Designing a minibinder for a Bacteroidota peptidase C39-like domain-containing protein

Target sequence: MKPIITIDHRVQLFAQPTDMTCWSAATTMLFGNRMSVGAGGARLSRRGGLNGSYQNIGAFARAHGLTIHAPQSWHVHRLIELLRNGPVVMMGHRPTGHAVVIGAVESDGTPERTYLKIFDPWPVNSGLIRRRMPYDVMMRKYPMTTRYMLQRPGAVRSHSFSENLFSGTFSN

Starting binder: MDEDAERILELLYDYLYYDDDDAAEEIQRLLRRDYDGYRRVRSPGIEATPEPIPGEDRARVRFRLPGDPDFDLEFLIPVD

In silico complex, binder last:
């Protein structure tokens, strides 16, 4: 029997203030403060949504110093590795994108016993937290072939913890 | 009030088990209409308790179903 891996980052839910600003609210949760992040020179639609092209999401990520991962299959072990570096914004691209934060995982390494904590900046002015989403539900609800993952740079890759590195924990 | 509680339960099932994302918006609308800070939504088999957030004009409402750990949702609701 494999041990249960638990990663649980402190994330404060931040609701989107308008219909199209999930990208701002979800990213604000990564920085752990009350101030909304702006577009940073990235292109917005007339209604204030983040343009979902690869170049534009990349520009947004660079403006905020974020690591960006292109859409791919996110197997459980890869998700756990990503989450060791901190919370993750899962940001959709066209035709209808949405942005949420993955802030936690509980897993034995198998899809069947993997659960995620999802911070959703929608509904407007409310947001919601789904505290224990099964991995298969996440894969159905958020098709990975349409999603970018954005994250603050993590701890140094060295495994010497005597160097006072943060290992998958953020102060948010 | 009791009718709102039964409707919220149905919407919770729609959101969690039938992937109806619009149900979450309707839940928020109903909570905002009938919320009084400490009011509980009660229905057979579901627990919810609004909890004010100190220093904010918002409250936290967490819905859990005993016996189903995957049924665990939390909303932030403005206090009107």
């Amino acid at each position: 029997m494999k041990p249960i891996i638990t990663i649980d980052h402190r994330v404060q839910l931040f609701a989107q203030p308008t219909d199209m600003t999930c990208w701002s609210a979800a990213t604000t949760m990564l920085f752990g403060n009350r101030m909304s992040v702006g577009a940073g020179g990235a292109r917005l639609s007339r209604r204030g949504g983040l343009n979902g092209s690869y170049q534009n999401i990349g520009a947004f990520a660079r403006a905020h110093g974020l690591t960006i991962h292109a859409p791919q299959s996110w197997h459980v072990h890869r998700l756990i590795e990503l989450l060791r570096n901190g919370p993750v914004v899962m940001m959709g691209h066209r035709p209808t994108g949405h942005a949420v934060v993955i802030g936690a995982v509980e897993s034995d390494g198998t899809p069947e016993r993997t659960y995620l904590k999802i911070f959703d900046p929608w509904p407007v002015n409310s947001g919601l937290i789904r505290r224990r989403m099964p991995y298969d539900v996440m894969m159905r609800k958020y098709p990975m072939t349409t999603r970018y993952m954005l994250q603050r740079p993590g701890a140094v890759r060295s495994h010497s913890f005597s160097e006072n590195l943060f290992s998958g924990t953020f102060s948010n | 009030m009791d009718e709102d509680a039964e409707r919220i339960l149905e919407l919770l099932y729609d959101y969690l088990y039938y992937d109806d994302d619009d149900a979450a918006e309707e839940i928020q609308r109903l909570l905002r209409r009938d919320y009084d800070g400490y009011r509980r939504v009660r229905s057979p088999g579901i627990e919810a308790t609004p909890e004010p957030i100190p220093g904010e004009d918002r409250a936290r409402v967490r819905f859990r179903l005993p016996g189903d750990p995957d049924f665990d949702l939390e909303f932030l609701i403005p206090v009107d």

All structures here are computed rather than measured, so every effect on binding is a prediction.

Candidate 1. What do binder mutations L16I in helix 1 and E74Y in strand 3 do to the starting design, the first reference? Result: They are expected to reduce affinity sharply. In the reference, L16 rests against target R130, while E74 pairs backbones with target I129 and forms a salt bridge with target R131. Tyrosine cannot supply that charge, which may matter, but the candidate cannot be placed reliably on the target.

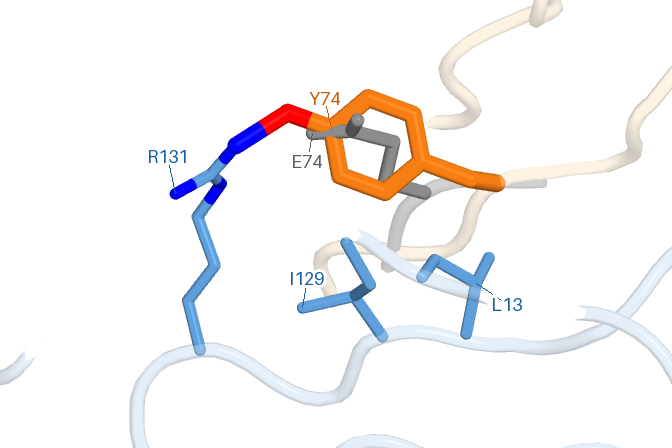
E74Y is shown with target L13, I129 and R131, with the old side chain gray, the new one orange and target residues blue. Here and below, any dashes link polar atoms that lie close in one sampled model; a bond that most other predictions lack is treated as absent in the text.

Candidate 2. How does the binder fare with Q28V in helix 2 and G37A in helix 3? Result: The modelled interaction gets stronger, and this becomes the reference. Q28 hydrogen-bonds to the backbone of target V124 and touches target S126. Valine gives up the bond but lies against both P123 and S126, suggesting that a compact nonpolar group suits this target loop. Position 37 has no steady contact either way, though alanine could stabilize its helix.

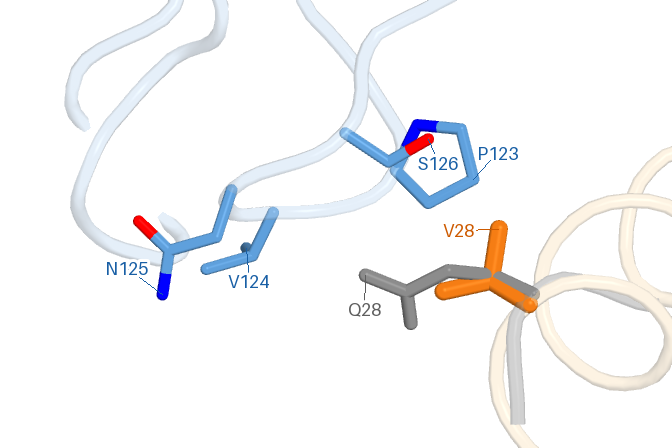
Q28V is shown with target P123, V124, N125 and S126.

Candidate 3. What follows from E25F in helix 2 and L73M in strand 3? Result: The pair is predicted to be highly damaging. F25 meets target W122 as glutamate does, and M73 retains leucine's contacts with target L128 and R130. These unchanged partners do not explain the loss.

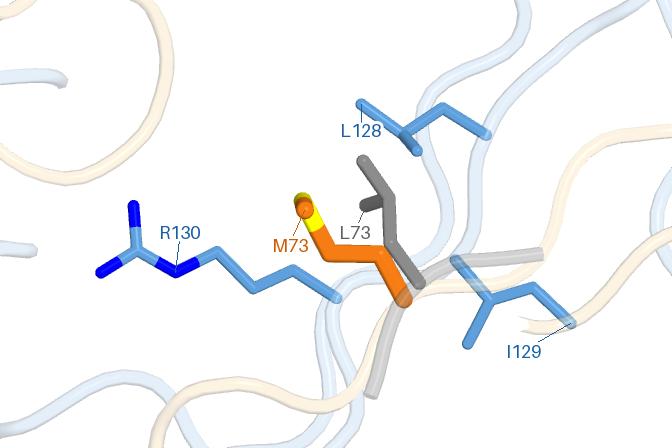
L73M is shown with target L128, I129 and R130.

Candidate 4. What is the effect of A23D in helix 2 and R42K in a loop? Result: The change is expected to hurt. Neither position steadily touches the target, before or after. Binder D19 gains a salt bridge with target R130, but binder D21 comes close to target D120, and repulsion between those acids may contribute.

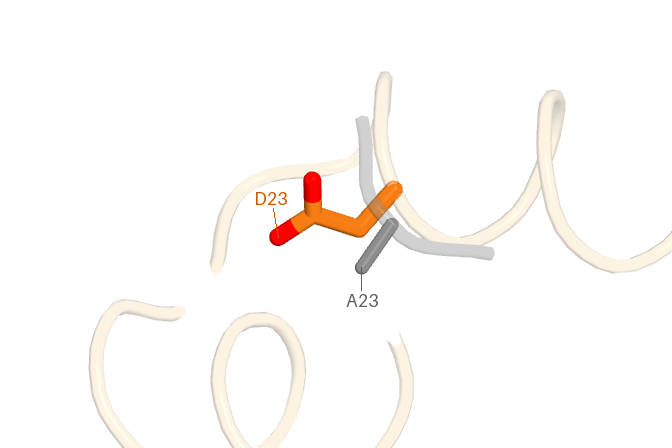
A23D is shown, with no target residue near enough to draw.

Candidate 5. How do L73Y and L76S, both in strand 3, affect binding? Result: The modelled interaction gets much weaker. Y73 still meets target L128 and R130. S76 keeps the backbone hydrogen bond to target S126 but loses leucine's packing against L13 and S126, probably because serine is small and polar. Binder L16 and A24 also lose their contacts with target R130 and P123, respectively.

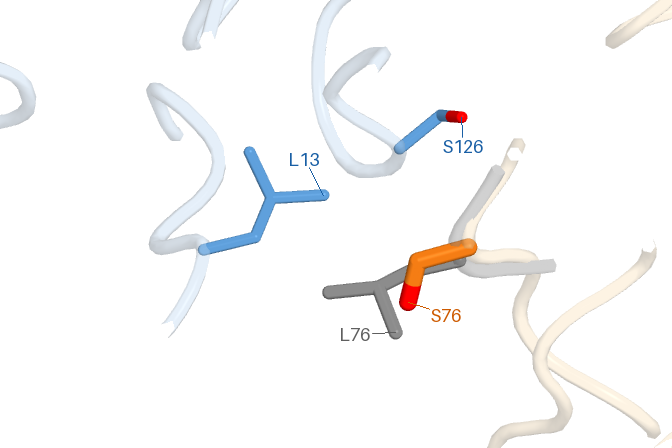
L76S is shown with target L13 and S126.

Candidate 6. What happens when Y15F in helix 1 accompanies L73M? Result: Affinity is expected to fall steeply. F15, lacking the hydroxyl, keeps target L128 and adds R130, but M73 only grazes the target strand that leucine sits against. Binder D21 gains target W122, while the binder's L16, A24 and L76 lose target R130, P123 and L13, respectively. The packing appears to loosen overall.

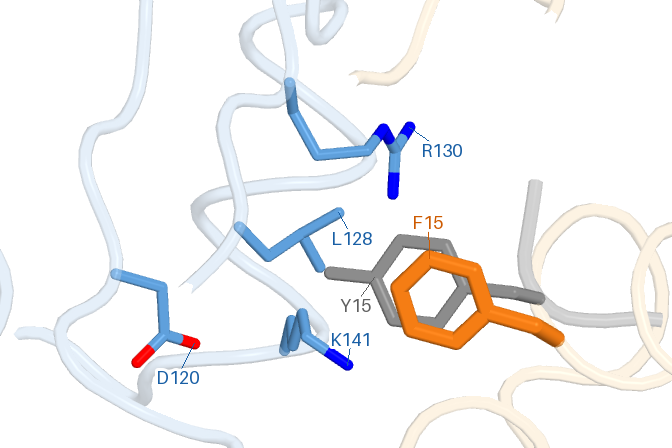
Y15F is shown with target D120, L128, R130 and K141.

Candidate 7. What about R32M in helix 2 with D72R in strand 3? Result: This is predicted to be severely damaging, and no dependable bound structure emerges. In the reference, R32 hydrogen-bonds to the backbone of target V124, and D72 lies against target R131. Methionine's side chain cannot donate that bond, and arginine at 72 could repel R131, so either mutation may be responsible.

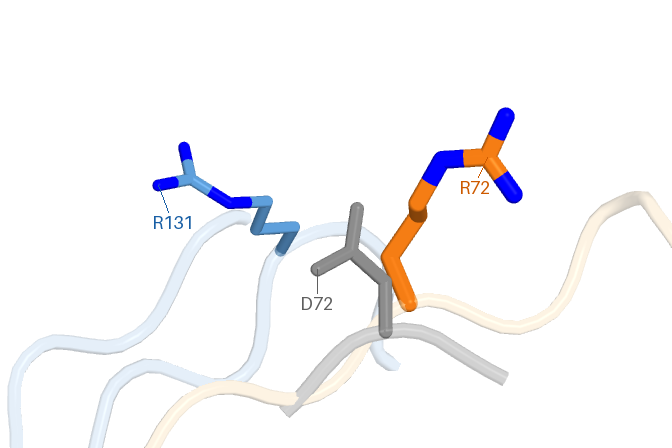
D72R is shown with target R131.

Candidate 8. How does the binder respond to Y18E in helix 1 and P50E in strand 1? Result: The pair is expected to enhance affinity and is carried into the new reference. Neither the old nor the new residues make lasting target contacts. Extra negative charge might complement the site's arginines and lysine, although candidate 4 also adds an acid and fares worse.

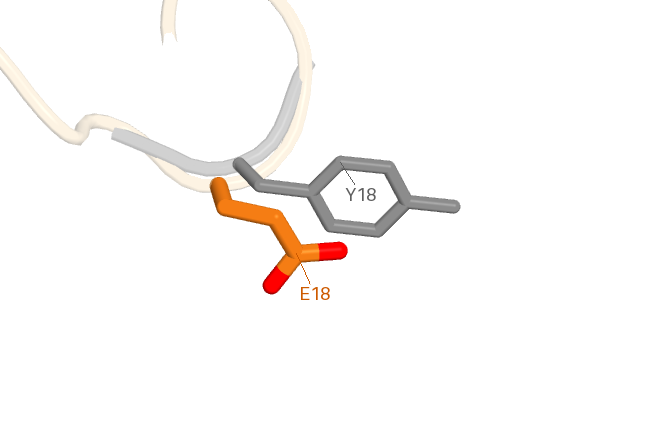
Y18E is shown, with no target residue within drawing range.

Candidate 9. What comes of the adjacent strand 3 mutations E74A and F75Y? Result: They are expected to hurt considerably. A74 preserves backbone pairing and contact with target I129 but loses the salt bridge to target R131. Y75 touches target L128 as phenylalanine does. The missing charge pair is a plausible cause, though the added hydroxyl may also cost something.

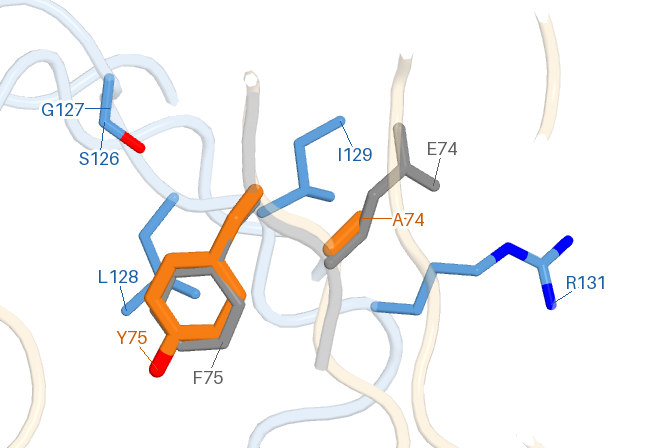
E74A and F75Y are shown with target S126, G127, L128, I129 and R131.

Candidate 10. What do D21E in helix 2 and F75N in strand 3 bring? Result: The modelled interaction gets far weaker, and the binder shifts. Position 21 trades its salt bridge with target K141 for contacts with target R130 and V137. N75 exchanges nonpolar contact with target L128 for hydrogen bonds to S126 and the G127 backbone. Binder D22 and E25 form new salt bridges, but Y15, L16 and D19 lose their target partners. The new polar contacts seem a poor substitute for the original fit.

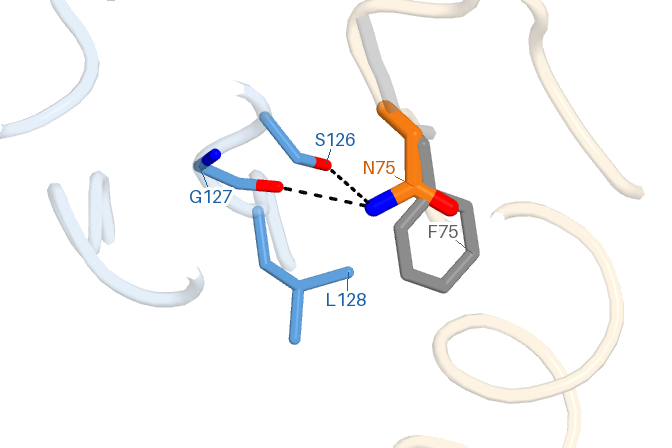
F75N is shown with target S126, G127 and L128.

Candidate 11. How do V28Y in helix 2 and L76I in strand 3 compare with the reference? Result: A large drop in affinity is expected. Y28 keeps target P123 and S126, I76 keeps target L13 and S126, and binder F75 gains target P123. The contacts offer no clear explanation, though tyrosine's bulk or isoleucine's branching may fit less well.

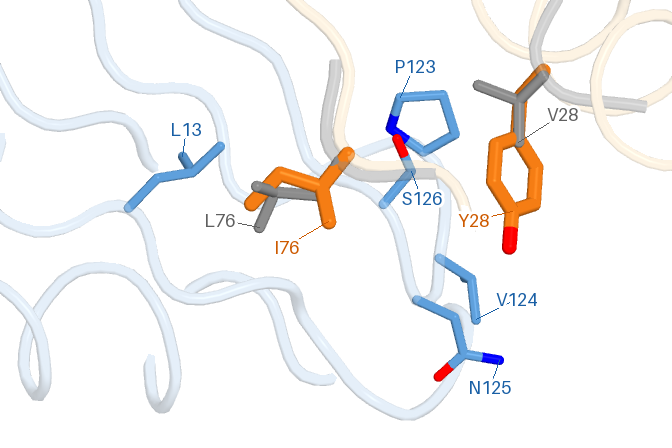
L76I and V28Y are shown with target L13, P123, V124, N125 and S126.

Candidate 12. What is predicted for D70E in the loop before strand 3, together with E74R? Result: The combination is predicted to be very damaging, and its placement is uncertain. In the reference, D70 touches target Y115 and P134 and forms a salt bridge with R132. Glutamate keeps that charge on a longer side chain, whereas arginine at 74 would replace attraction to target R131 with likely repulsion.

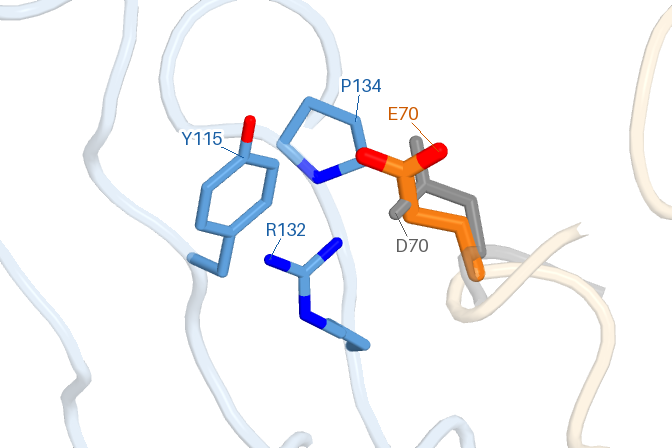
D70E is shown with target Y115, R132 and P134, with the variant laid onto the earlier design's pose.

Candidate 13. What if A24G in helix 2 is combined with L73F? Result: This is expected to hurt badly, with no trustworthy binding arrangement. In the reference, A24 nestles against target W122 and P123, and L73 against target R130. Glycine removes the contacting methyl group and may loosen the helix, while phenylalanine may crowd the strand.

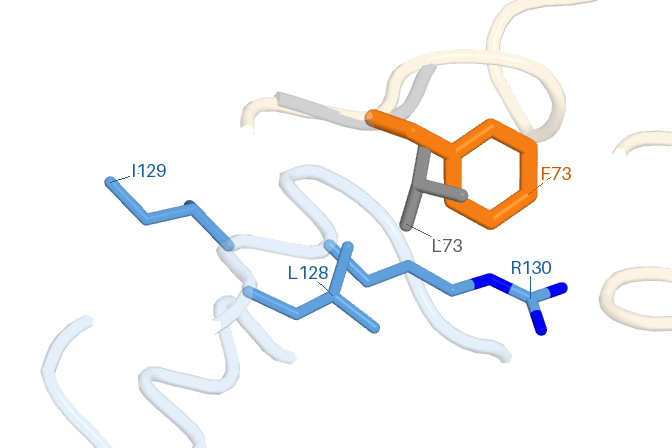
L73F is shown with target L128, I129 and R130.

Candidate 14. How do E74H and I77V in strand 3 perform? Result: The modelled interaction weakens greatly. H74 maintains backbone pairing with target I129 but has no salt bridge to R131, and V77 loses isoleucine's faint contact with target S126. As with the other replacements at 74, losing the acid is a likely contributor.

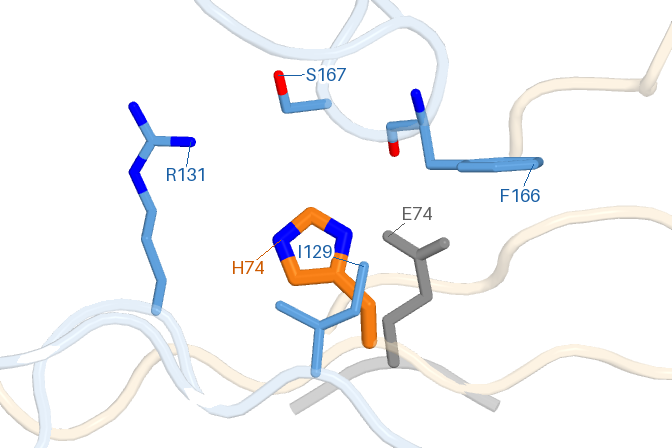
E74H is shown with target I129, R131, F166 and S167.

Candidate 15. What do the loop mutations E56S and P66E do? Result: They are predicted to be advantageous, making this the reference. Neither position holds a steady target contact in either design, but R58 in binder strand 2 gains a hydrogen bond to the backbone of target N125. Removing the nearby acid at 56 may free that arginine, though the two mutations are not tested separately.

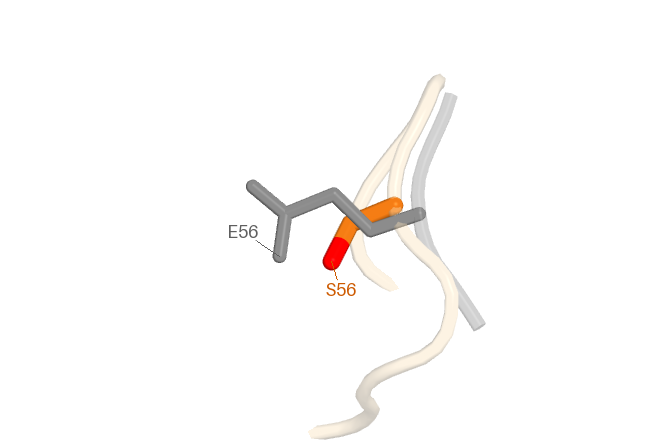
E56S is shown, with no target residue close enough to include.

Candidate 16. What is the outcome of E25A in helix 2 and Y38D in helix 3? Result: They are expected to reduce affinity markedly. Alanine loses glutamate's contacts with target W122 and P123, presumably for lack of reach, and binder D19 loses its salt bridge to target R140. Position 38 has no steady target contact either way, but aspartate could unsettle its helix.

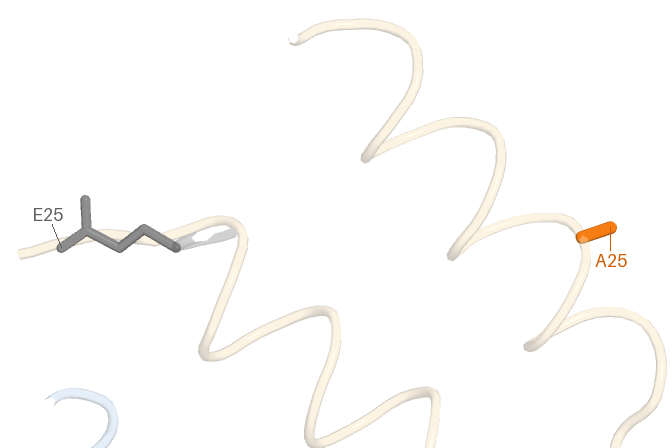
E25A is shown with the old binder laid onto the new pose and no target residue near enough to draw.

Candidate 15 is the best design overall, carrying Y18E, Q28V, G37A, P50E, E56S and P66E. It is predicted to bind far better than the start, with a confidently modelled interface.

Final binder: MDEDAERILELLYDYLYEDDDDAAEEIVRLLRRDYDAYRRVRSPGIEATEEPIPGSDRARVRFRLEGDPDFDLEFLIPVD

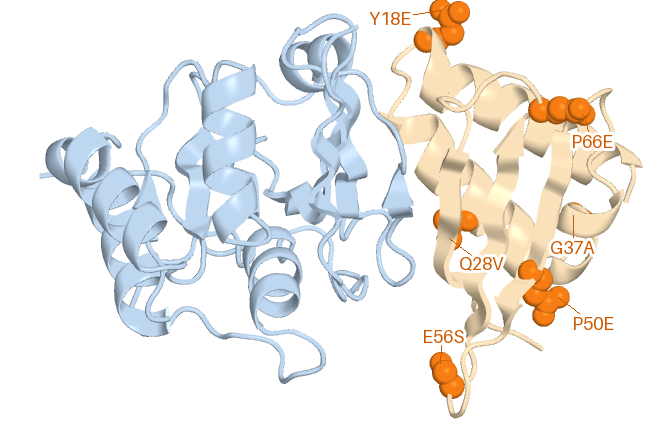
The final complex has the target in pale blue, the binder in pale orange and side chains that differ from the start as orange spheres.

What does this target want from a binder? The predictions favor a strand whose backbone bonds to target R131, I129 and S126 through binder positions 72, 74 and 76. They favor acids at binder 19, 21, 70 and 74, facing target R140, K141, R132 and R131, respectively. Binder Y15, L16, L73 and F75 supply packing around target L128 and R130, and L76 covers target L13. Along the target's W122 to S126 loop, the preferred binder has small nonpolar residues at 24 and 28, glutamate's reach at 25, and arginines at 32 and 58 bonding to the backbone.

Because mutations come in pairs, individual preferences remain inferences. The predictions argue against removing the acid at 74, putting positive charge at 72 or 74, or replacing L73, F75 or L76, even with similar residues. They favor keeping that strand intact and exploring the periphery, where five of the six retained mutations make no steady contact with the target.